Student: One tyrosine stands out on this target: it sits on a helix, and four residues from a single heavy-chain loop gather around it. What is it part of?

Tutor: The target is a PepSY domain-containing protein from Chlorobiales, and the binder is an antibody Fv. That tyrosine is the target's Y21. Heavy-chain I52, T55 and F57 press against it, and heavy-chain Y59 hydrogen-bonds to it, all from CDR-H2. CDR-H3 reaches K10, A13, Q14 and L17 on the helices, while the light chain covers the strand around I34 and the loop at N31. Every complex here is modelled, and every binding outcome is a prediction made from those models, not a measurement.

Student: Here are the sequences, with each chain numbered straight through from its first residue.
Target: MKEKPIVDLKEAAQKALDHFYHVSKDAGYQNVAIEEIEKSENGEFWNVTIGYDAPTTDSVYSLSATARRFKILKVDILTEEVVSMKIRTFG
Starting design: VH: DVQLVESGGGLVQPGGSRKLSCAASGFTFSKYHMHWVRQAPEKGLEWVAYIIHKTNFSYYADTVKGRFTISRDNPKNTLFLQMTSLRSEDTAMYYCARSPSSYIDQTQDMDVWGAGTTVTVSS VL: DIQLTQSPASLAVSLGQRVTISCRASESLDSHIFSTFQWYQQKPGQPPKLLIYAIENLESGVPARFSGSGSGTDFSLNIHPVEEDDIAMYFCQQGTLNKATFGGGTKLEIK

Computed backbone of the complex, before any changes:
């Protein structure tokens, strides 16, 4: 049986970014950046934090306002699959 | 042969509109990010806009945001730049260029360029 | 936005000499995950051509007399020995995932 190579940091970042673009393609998000990349404590995942500007829903002023939001994506080191994408908050 | 060919340039009045096209051949177009870069006469290069290889995510220089729209038709191997509210400072040679999508640290490596098409904004 | 300042704006050198073109970024590129840095050559009447990608890597077909280096805010393109075919404009460029900027250019002539 062939063992699959361990997914490196750059490959994990690319997989996370591709997944984010795919699922978010119609959301109006802008200024996408990779903010952090960490290997999980148990070593099984890359945790990739993606920041982006999202449109606000404040209709009172009807402005093209945005707010900065963050998602954290888990990329399985062995399978290369994004296994979750969750809201991340700081503080 | 990998090739990019721009078209649609010409003379236009201030406040007018123009749509540029870039025809791609010799490579799998949908695997590449695409850019527009312009160069005013006897001036340097100015990045204008960029569009992701398989999505509708696009990014613009502040100088054109709100006036220009980048788009692509992957089945037809064609990149577009819709320009509106044109100003004299938009006068330039417009190049299309591609960059790789496979490497996150190479998304801005514009490795193939077209020969350009000239837009002249004059009253 | 990150501004790139090239120096010198122009220079003329004799064949066989060494040329160093400098490019300074308005903020450190190390503070941006996956920022990138390139050099382009533009000969008269031609579109730009990628020379160096990722700071120091030669694009396929580029002669070994070109080299790139740098980090943080300070980047350099080196040409040694200079040949007549090197008469051109040279541009540095940085990019993040969502924006790119070019330096103002350096004109190289052979005296």
């Amino acid at each position: 049986m062939k063992e699959k190579p361990i997914v490196d940091l750059k490959e994990a970042a690319q997989k996370a970014l591709d997944h984010f673009y795919h699922v978010s393609k119609d959301a109006g998000y802008q200024n996408v950046a990779i903010e952090e990349i960490e290997k999980s404590e148990n070593g099984e995942f890359w945790n990739v934090t993606i920041g982006y500007d999202a449109p606000t829903t404040d209709s009172v002023y009807s402005l093209s306002a945005t707010a900065r939001r963050f998602k954290i994506l888990k990329v399985d080191i062995l399978t290369e699959e994004v296994v979750s994408m969750k809201i991340r908050t700081f503080g | 042969d990998v090739q990019l060919v721009e078209s649609g340039g010409g003379l236009v009045q201030p406040g007018g509109s123009r749509k540029l096209s870039c025809a791609a051949s010799g490579f799998t177009f949908s695997k590449y990010h695409m850019h527009w870069v312009r160069q005013a006469p006897e001036k340097g290069l100015e990045w204008v806009a960029y569009i992701i290889h398989k999505t509708n995510f696009s990014y613009y220089a502040d100088t054109v945001k709100g006036r220009f729209t980048i788009s692509r038709d992957n089945p037809k191997n064609t990149l577009f730049l819709q320009m509106t509210s044109l100003r004299s400072e938009d006068t330039a040679m417009y190049y299309c260029a591609r960059s790789p999508s496979s490497y996150i640290d190479q998304t801005q490596d514009m490795d193939v360029w077209g020969a350009g098409t000239t837009v002249t904004v004059s009253s | 936005d990150i501004q790139l300042t090239q120096s010198p704006a122009s220079l003329a050198v004799s064949l066989g000499q060494r040329v160093t073109i400098s490019c300074r970024a308005s903020e450190s590129l190390d503070s941006h995950i996956f920022s990138t840095f390139q050099w382009y050559q533009q000969k008269p009447g031609q579109p730009p051509k990628l020379l160096i990608y990722a700071i120091e890597n030669l694009e396929s077909g580029v002669p070994a007399r070109f080299s790139g280096s740098g980090s943080g805010t300070d980047f350099s393109l080196n040409i040694h020995p200079v040949e007549e075919d090197d008469i051109a404009m040279y541009f540095c460029q940085q990019g993040t995932l969502n924006k790119a900027t070019f330096g103002g250019g350096t004109k190289l002539e052979i005296k």
The start is our first working design. Is light-chain L97->F with light-chain N98->D a gain-of-affinity pair?

Tutor: No, the pair is predicted to reduce affinity, so the working design stays. Both residues sit in CDR-L3. L97 packs against L17, A33 and I34, and N98 against N31. The model finds no trustworthy placement for the new side chains, and the pair alone can't say which change hurts.

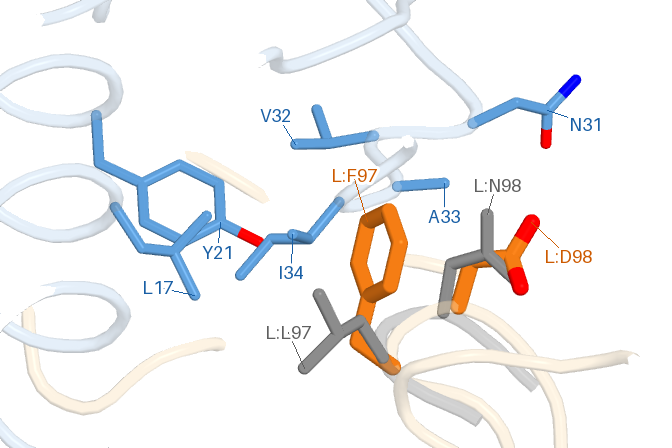
Light-chain L97->F and N98->D laid onto the earlier design's pose, with old side chains gray, new ones orange and target residues including L17, N31 and I34 blue. These views use one predicted model apiece and draw its polar contacts as dashes; the description keeps to bonds found in a majority of the models.

Student: Then what's the verdict on light-chain N98->D by itself?

Tutor: Unfavourable, with weaker binding predicted; the working design is kept. This candidate isolates one change from the last, and N98->D is enough to do harm. The neutral N98 rests on N31, and the likely problem is the negative charge that aspartate brings there. What L97->F adds remains unknown.

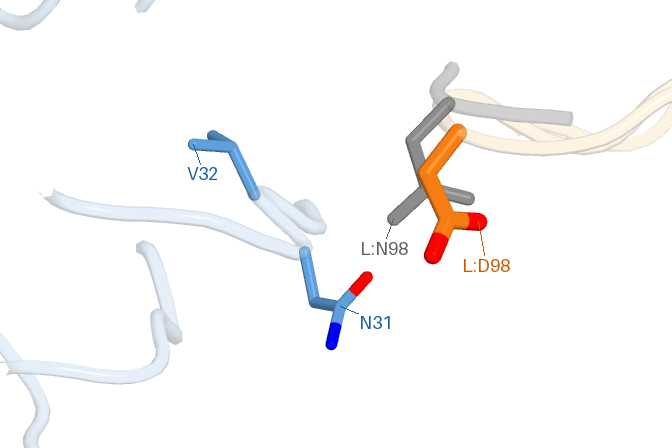
Light-chain N98->D laid onto the earlier design's pose, near target N31 and V32.

Student: Does changing heavy-chain S102->D and Y103->N reduce binding to the target?

Tutor: No, it is predicted to increase it, and this candidate becomes the working design. The contacts don't explain why. Both CDR-H3 residues only graze Q14, before and after, and heavy-chain N56 even loses its hydrogen bond to D26. The two changes arrive together, so neither earns the credit alone.

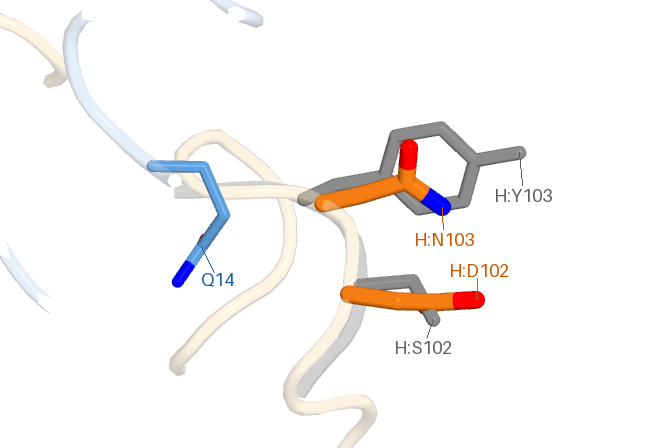
Heavy-chain S102->D and Y103->N, with target Q14.

Student: Does the variant with heavy-chain I52->N and F57->Y bind the target more tightly than the working design does?

Tutor: No, far less tightly, by prediction, and it is dropped. In CDR-H2, I52 packs on Y21, while F57 touches Y21, S24, K25, Y29 and V32. Both changes add polarity to a largely greasy, aromatic patch, which is the probable cost. Their shares can't be separated here.

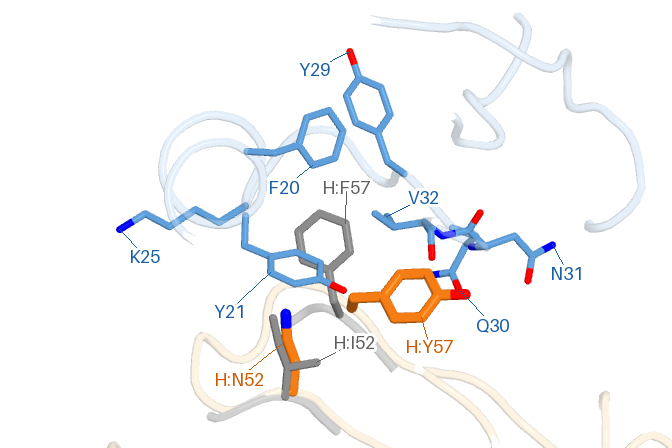
Heavy-chain I52->N and F57->Y laid onto the earlier design's pose, with target residues including Y21, Y29 and V32.

Student: Is light-chain F34->N plus L97->H expected to increase the affinity of the binder for the target?

Tutor: No; a large decrease is expected, and the working design stands. F34, in CDR-L1, packs against L9, K10, A13, I34 and I37, and L97 against L17 and I34. Swapping two greasy side chains for polar ones probably suits this hydrophobic surface badly, though the pair doesn't show which loss matters more.

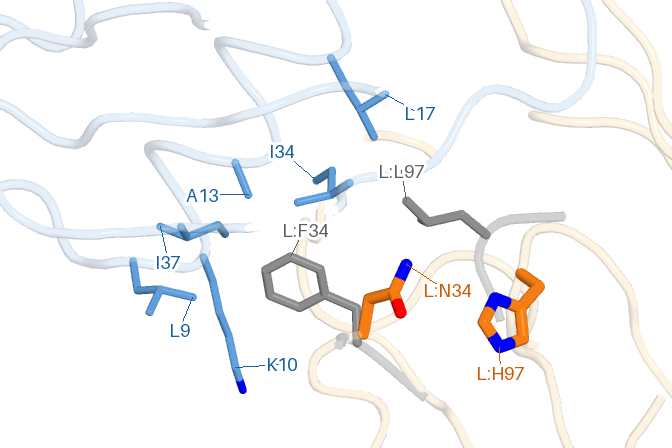
Light-chain F34->N and L97->H laid onto the earlier design's pose, with target residues including L9, A13, L17 and I34.

Student: Does heavy-chain D105->G with light-chain I33->M compromise recognition of the target?

Tutor: Yes, recognition is predicted to be badly compromised, so nothing carries forward. D105, in CDR-H3, forms a salt bridge with K10, and I33, in CDR-L1, packs on I34. Glycine has no side chain to carry the charge, which is a plausible cause. The part played by I33->M stays open.

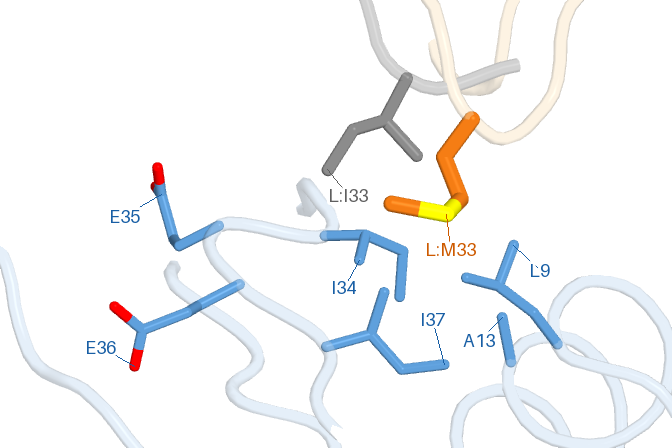
Light-chain I33->M, with target residues including L9, I34 and I37.

Student: Is heavy-chain I104->P a gain-of-affinity substitution?

Tutor: No, the models predict a large loss of affinity, and the working design is unchanged. I104 lies in CDR-H3, packs on K10, A13 and Q14, and makes a hydrogen bond to Q14 through its own backbone. Those contacts are at stake, but with no reliable pose for the proline, they don't settle why the drop is so large.

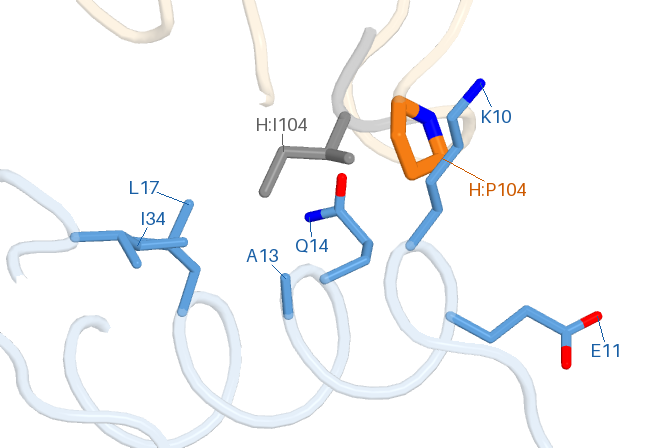
Heavy-chain I104->P laid onto the earlier design's pose, with target residues including K10, A13 and Q14.

Student: What's the verdict on heavy-chain I104->T together with light-chain L97->M?

Tutor: Strongly unfavourable, with much weaker binding predicted; the candidate is set aside. I104 has the contacts just described, and L97 packs on L17 and I34. Threonine is smaller and more polar than isoleucine, so it may fill this spot less well. Methionine is still greasy, and its effect can't be read from a pair.

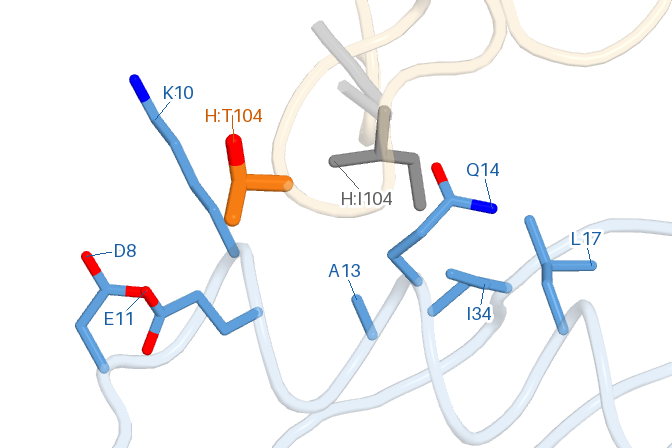
Heavy-chain I104->T laid onto the earlier design's pose, with target residues including K10, A13, Q14 and L17.

Student: Does heavy-chain F57->G reduce binding to the target?

Tutor: Yes, sharply, according to the prediction, and the working design keeps its phenylalanine. F57 is the broadest contact in CDR-H2, touching Y21, S24, K25, Y29 and V32. Glycine offers no side chain to replace that ring, and this is a single change, so the loss belongs to position 57.

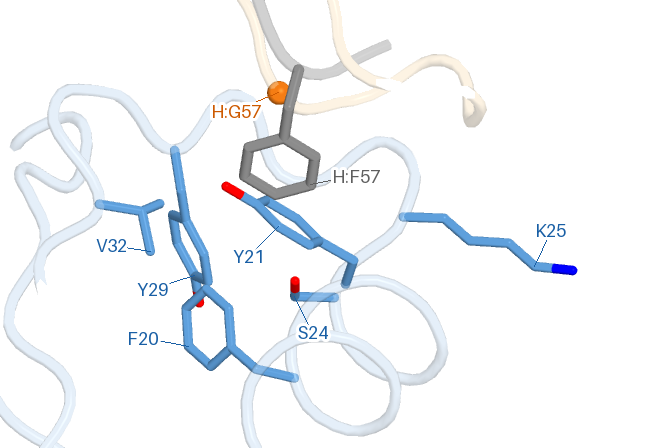
Heavy-chain F57->G, with target residues including Y21, S24, Y29 and V32.

Student: Does the heavy-chain T55->I variant bind the target more tightly than the working design does?

Tutor: No, it is predicted to bind far less tightly, and T55 stays. This CDR-H2 threonine packs on Y21. Isoleucine is bulkier and lacks the hydroxyl, and either difference could matter, but the contacts don't show which.

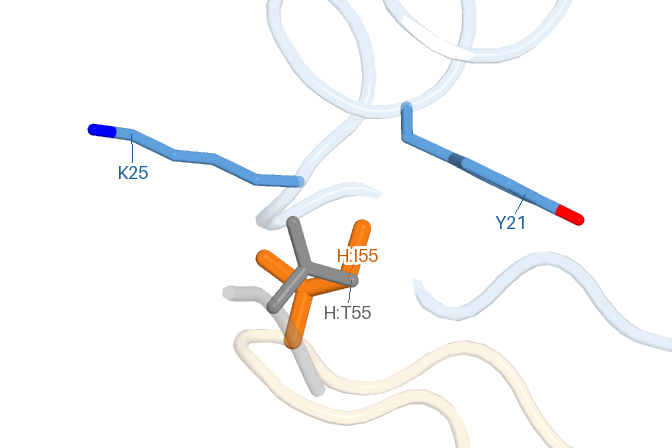
Heavy-chain T55->I, with target Y21 and K25.

Student: Is the combination of heavy-chain Y59->F and I104->P expected to increase the affinity of the binder for the target?

Tutor: Yes, an increase is expected, and this becomes the working design. Y59 gives up its hydrogen bond to Y21, but F59 packs on Y21 and V32, where a purely greasy ring plausibly fits well. P104 keeps K10 and Q14 but loses A13 and the backbone bond. Elsewhere, heavy-chain H53 gains a hydrogen bond to D18, light-chain L97 reaches A33 and N98 reaches V32, while T55 lets go of Y21 and F57 of K25. Since I104->P alone is predicted to fail, its benefit seems to depend on Y59->F, which is never tested by itself.

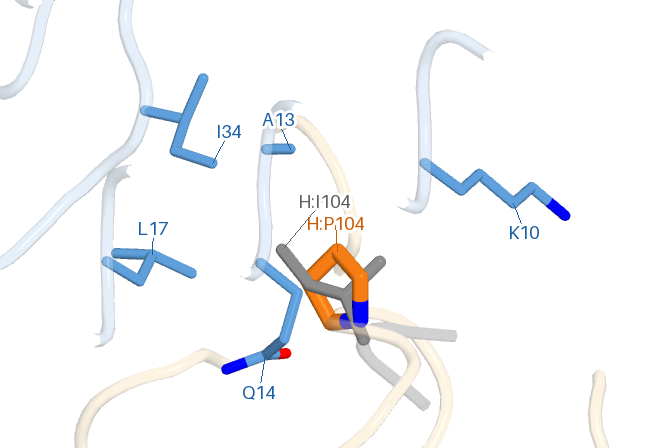
Heavy-chain I104->P, with target residues including K10, A13 and Q14.

Student: Does heavy-chain F57->Y, now on its own, compromise recognition of the target?

Tutor: Yes, recognition is predicted to suffer badly, so F57 remains. It now packs on F20, Y21, S24, Y29 and V32. Tyrosine keeps the ring and adds only a hydroxyl, so that extra polar group is the likely trouble.

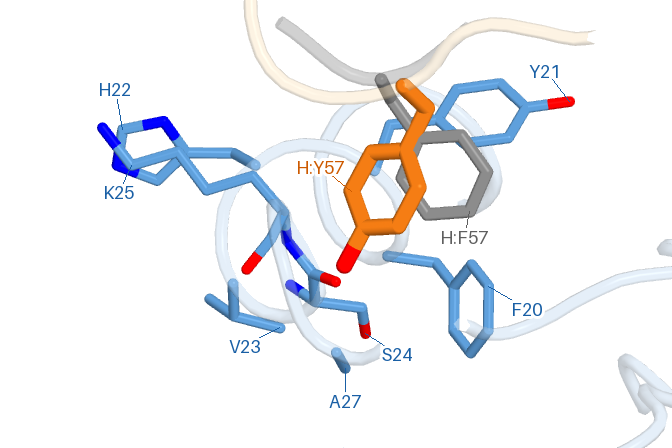
Heavy-chain F57->Y laid onto the earlier design's pose, with target residues including F20, Y21 and S24.

Student: Is heavy-chain I52->L with N103->Y a gain-of-affinity pair?

Tutor: No, a large loss of affinity is predicted, and neither change is kept. I52 packs on Y21, and N103 rests on K10. Leucine is as greasy as isoleucine but differently shaped, so shape may count at position 52. Equally, the fault may lie with N103->Y, which restores the starting residue.

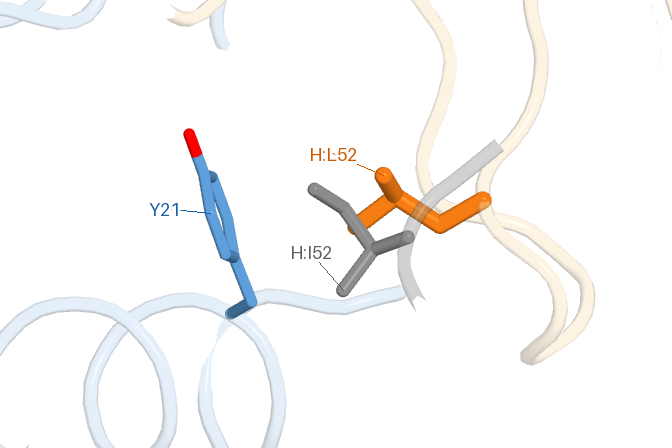
Heavy-chain I52->L, with target Y21.

Student: What's the verdict on light-chain I33->W?

Tutor: Favourable: binding is predicted to improve, and the change joins the working design. I33 packs only on I34, whereas W33 covers L9, I34 and I37. A large, mostly nonpolar ring system probably suits this greasy patch, and as a single change it owns the gain.

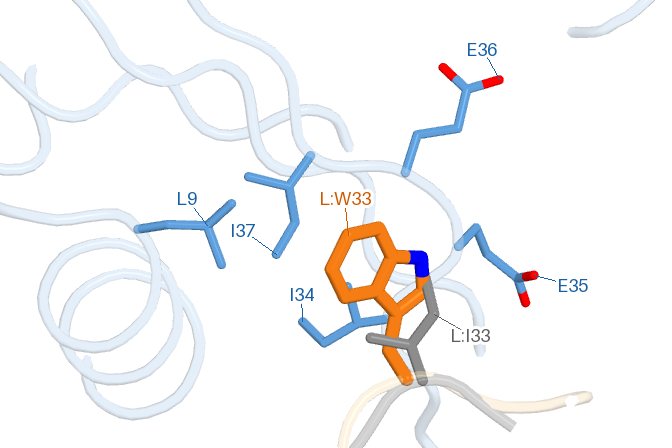
Light-chain I33->W, with target residues including L9, I34 and I37.

Student: Does pairing heavy-chain F57->H with P104->D reduce binding to the target?

Tutor: Yes, by a wide margin in the predictions, and the working design holds its place. F57 has its wide contact around Y21, and P104 packs on K10 and Q14. Histidine is more polar than phenylalanine, a likely handicap in that patch. The effect of P104->D can't be singled out.

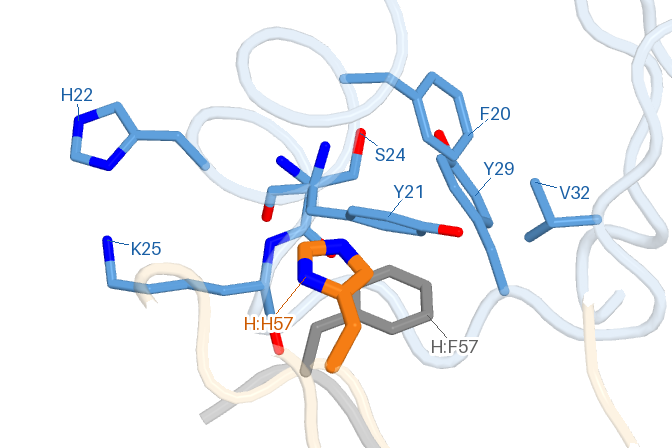
Heavy-chain F57->H laid onto the earlier design's pose, with target residues including F20, Y21, Y29 and V32.

Student: Does the variant with heavy-chain S101->Q and N103->S bind the target more tightly than the working design does?

Tutor: No, much less tightly, the models predict, so both residues stay. S101 lightly brushes Q14, and N103 does little more against K10 and Q14. Contacts this thin don't account for so large a drop.

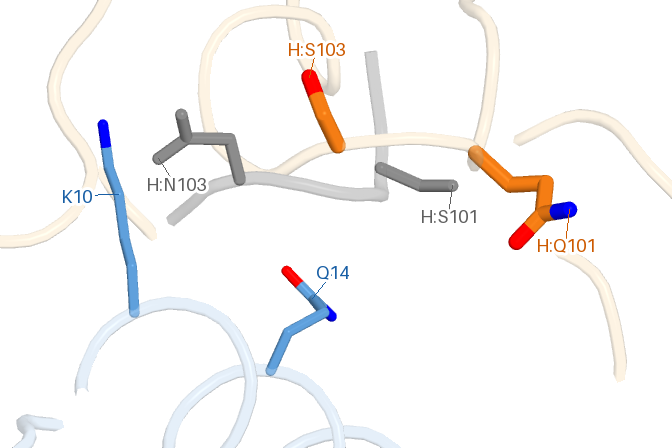
Heavy-chain S101->Q and N103->S, with target K10 and Q14.

Student: Is heavy-chain F59->Y plus P104->I expected to increase the affinity of the binder for the target?

Tutor: No; a large decrease is expected, and the working design is retained. The pair restores both starting residues. Y59 regains its hydrogen bond to Y21, and I104 its backbone bond to Q14 and its contact with A13. Yet H53 loses D18, and heavy-chain K65, a framework residue, loses its hydrogen bond to Q30. Recovering two hydrogen bonds evidently doesn't compensate in the model.

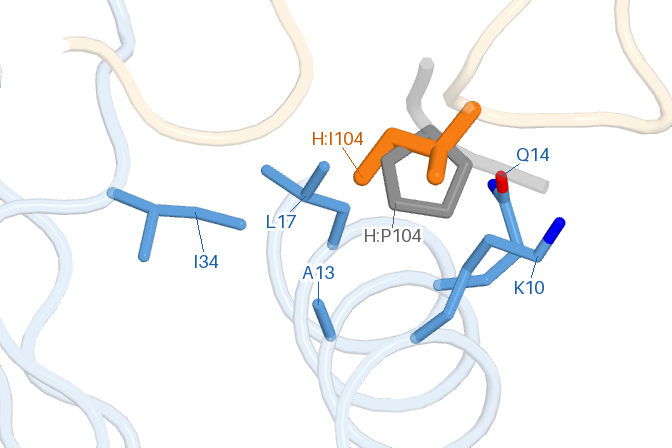
Heavy-chain P104->I, with target residues including K10, A13 and Q14.

Student: That was the last candidate. Which design comes out on top?

Tutor: The one with heavy-chain Y59->F, S102->D, Y103->N and I104->P, plus light-chain I33->W. It is predicted to bind far better than the start, with moderate confidence in its modelled interface.
Final design: VH: DVQLVESGGGLVQPGGSRKLSCAASGFTFSKYHMHWVRQAPEKGLEWVAYIIHKTNFSFYADTVKGRFTISRDNPKNTLFLQMTSLRSEDTAMYYCARSPSDNPDQTQDMDVWGAGTTVTVSS VL: DIQLTQSPASLAVSLGQRVTISCRASESLDSHWFSTFQWYQQKPGQPPKLLIYAIENLESGVPARFSGSGSGTDFSLNIHPVEEDDIAMYFCQQGTLNKATFGGGTKLEIK

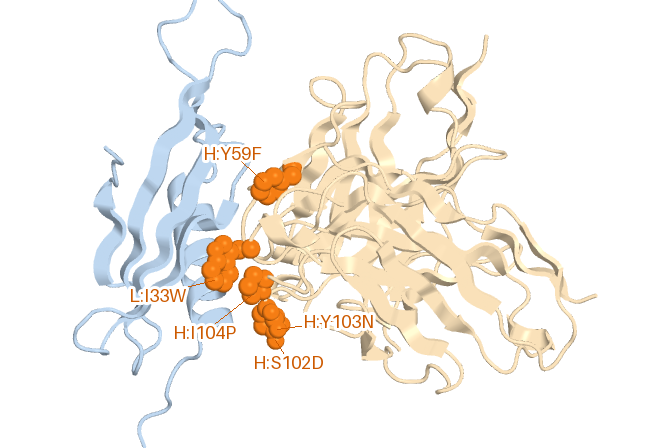
The whole final complex, target pale blue and binder pale orange, with the side chains that differ from the start as orange spheres.

Student: So what does this target want from a binder?

Tutor: The predictions favor a greasy, aromatic grip on Y21 and V32. Heavy-chain position 57 wants phenylalanine: glycine and tyrosine each fail alone, and histidine fails in a pair. Position 59 also favors phenylalanine, at least alongside P104, and T55 is best left alone. I52 looks worth keeping, though both its replacements come in pairs.

On the light chain, position 33 rewards a large aromatic over L9, I34 and I37. F34 and L97 appear to want greasy side chains, but they are only tested in pairs. N98 should stay neutral, since aspartate alone weakens predicted binding.

In CDR-H3, keep an acid at D105 for K10, with the caution that its loss is only seen beside another change. Proline at 104 is favored only with F59. D102 and N103 help as a pair, for reasons the contacts don't reveal. Above all, avoid putting polar groups into the greasy patches, and don't judge a change by its hydrogen bonds alone.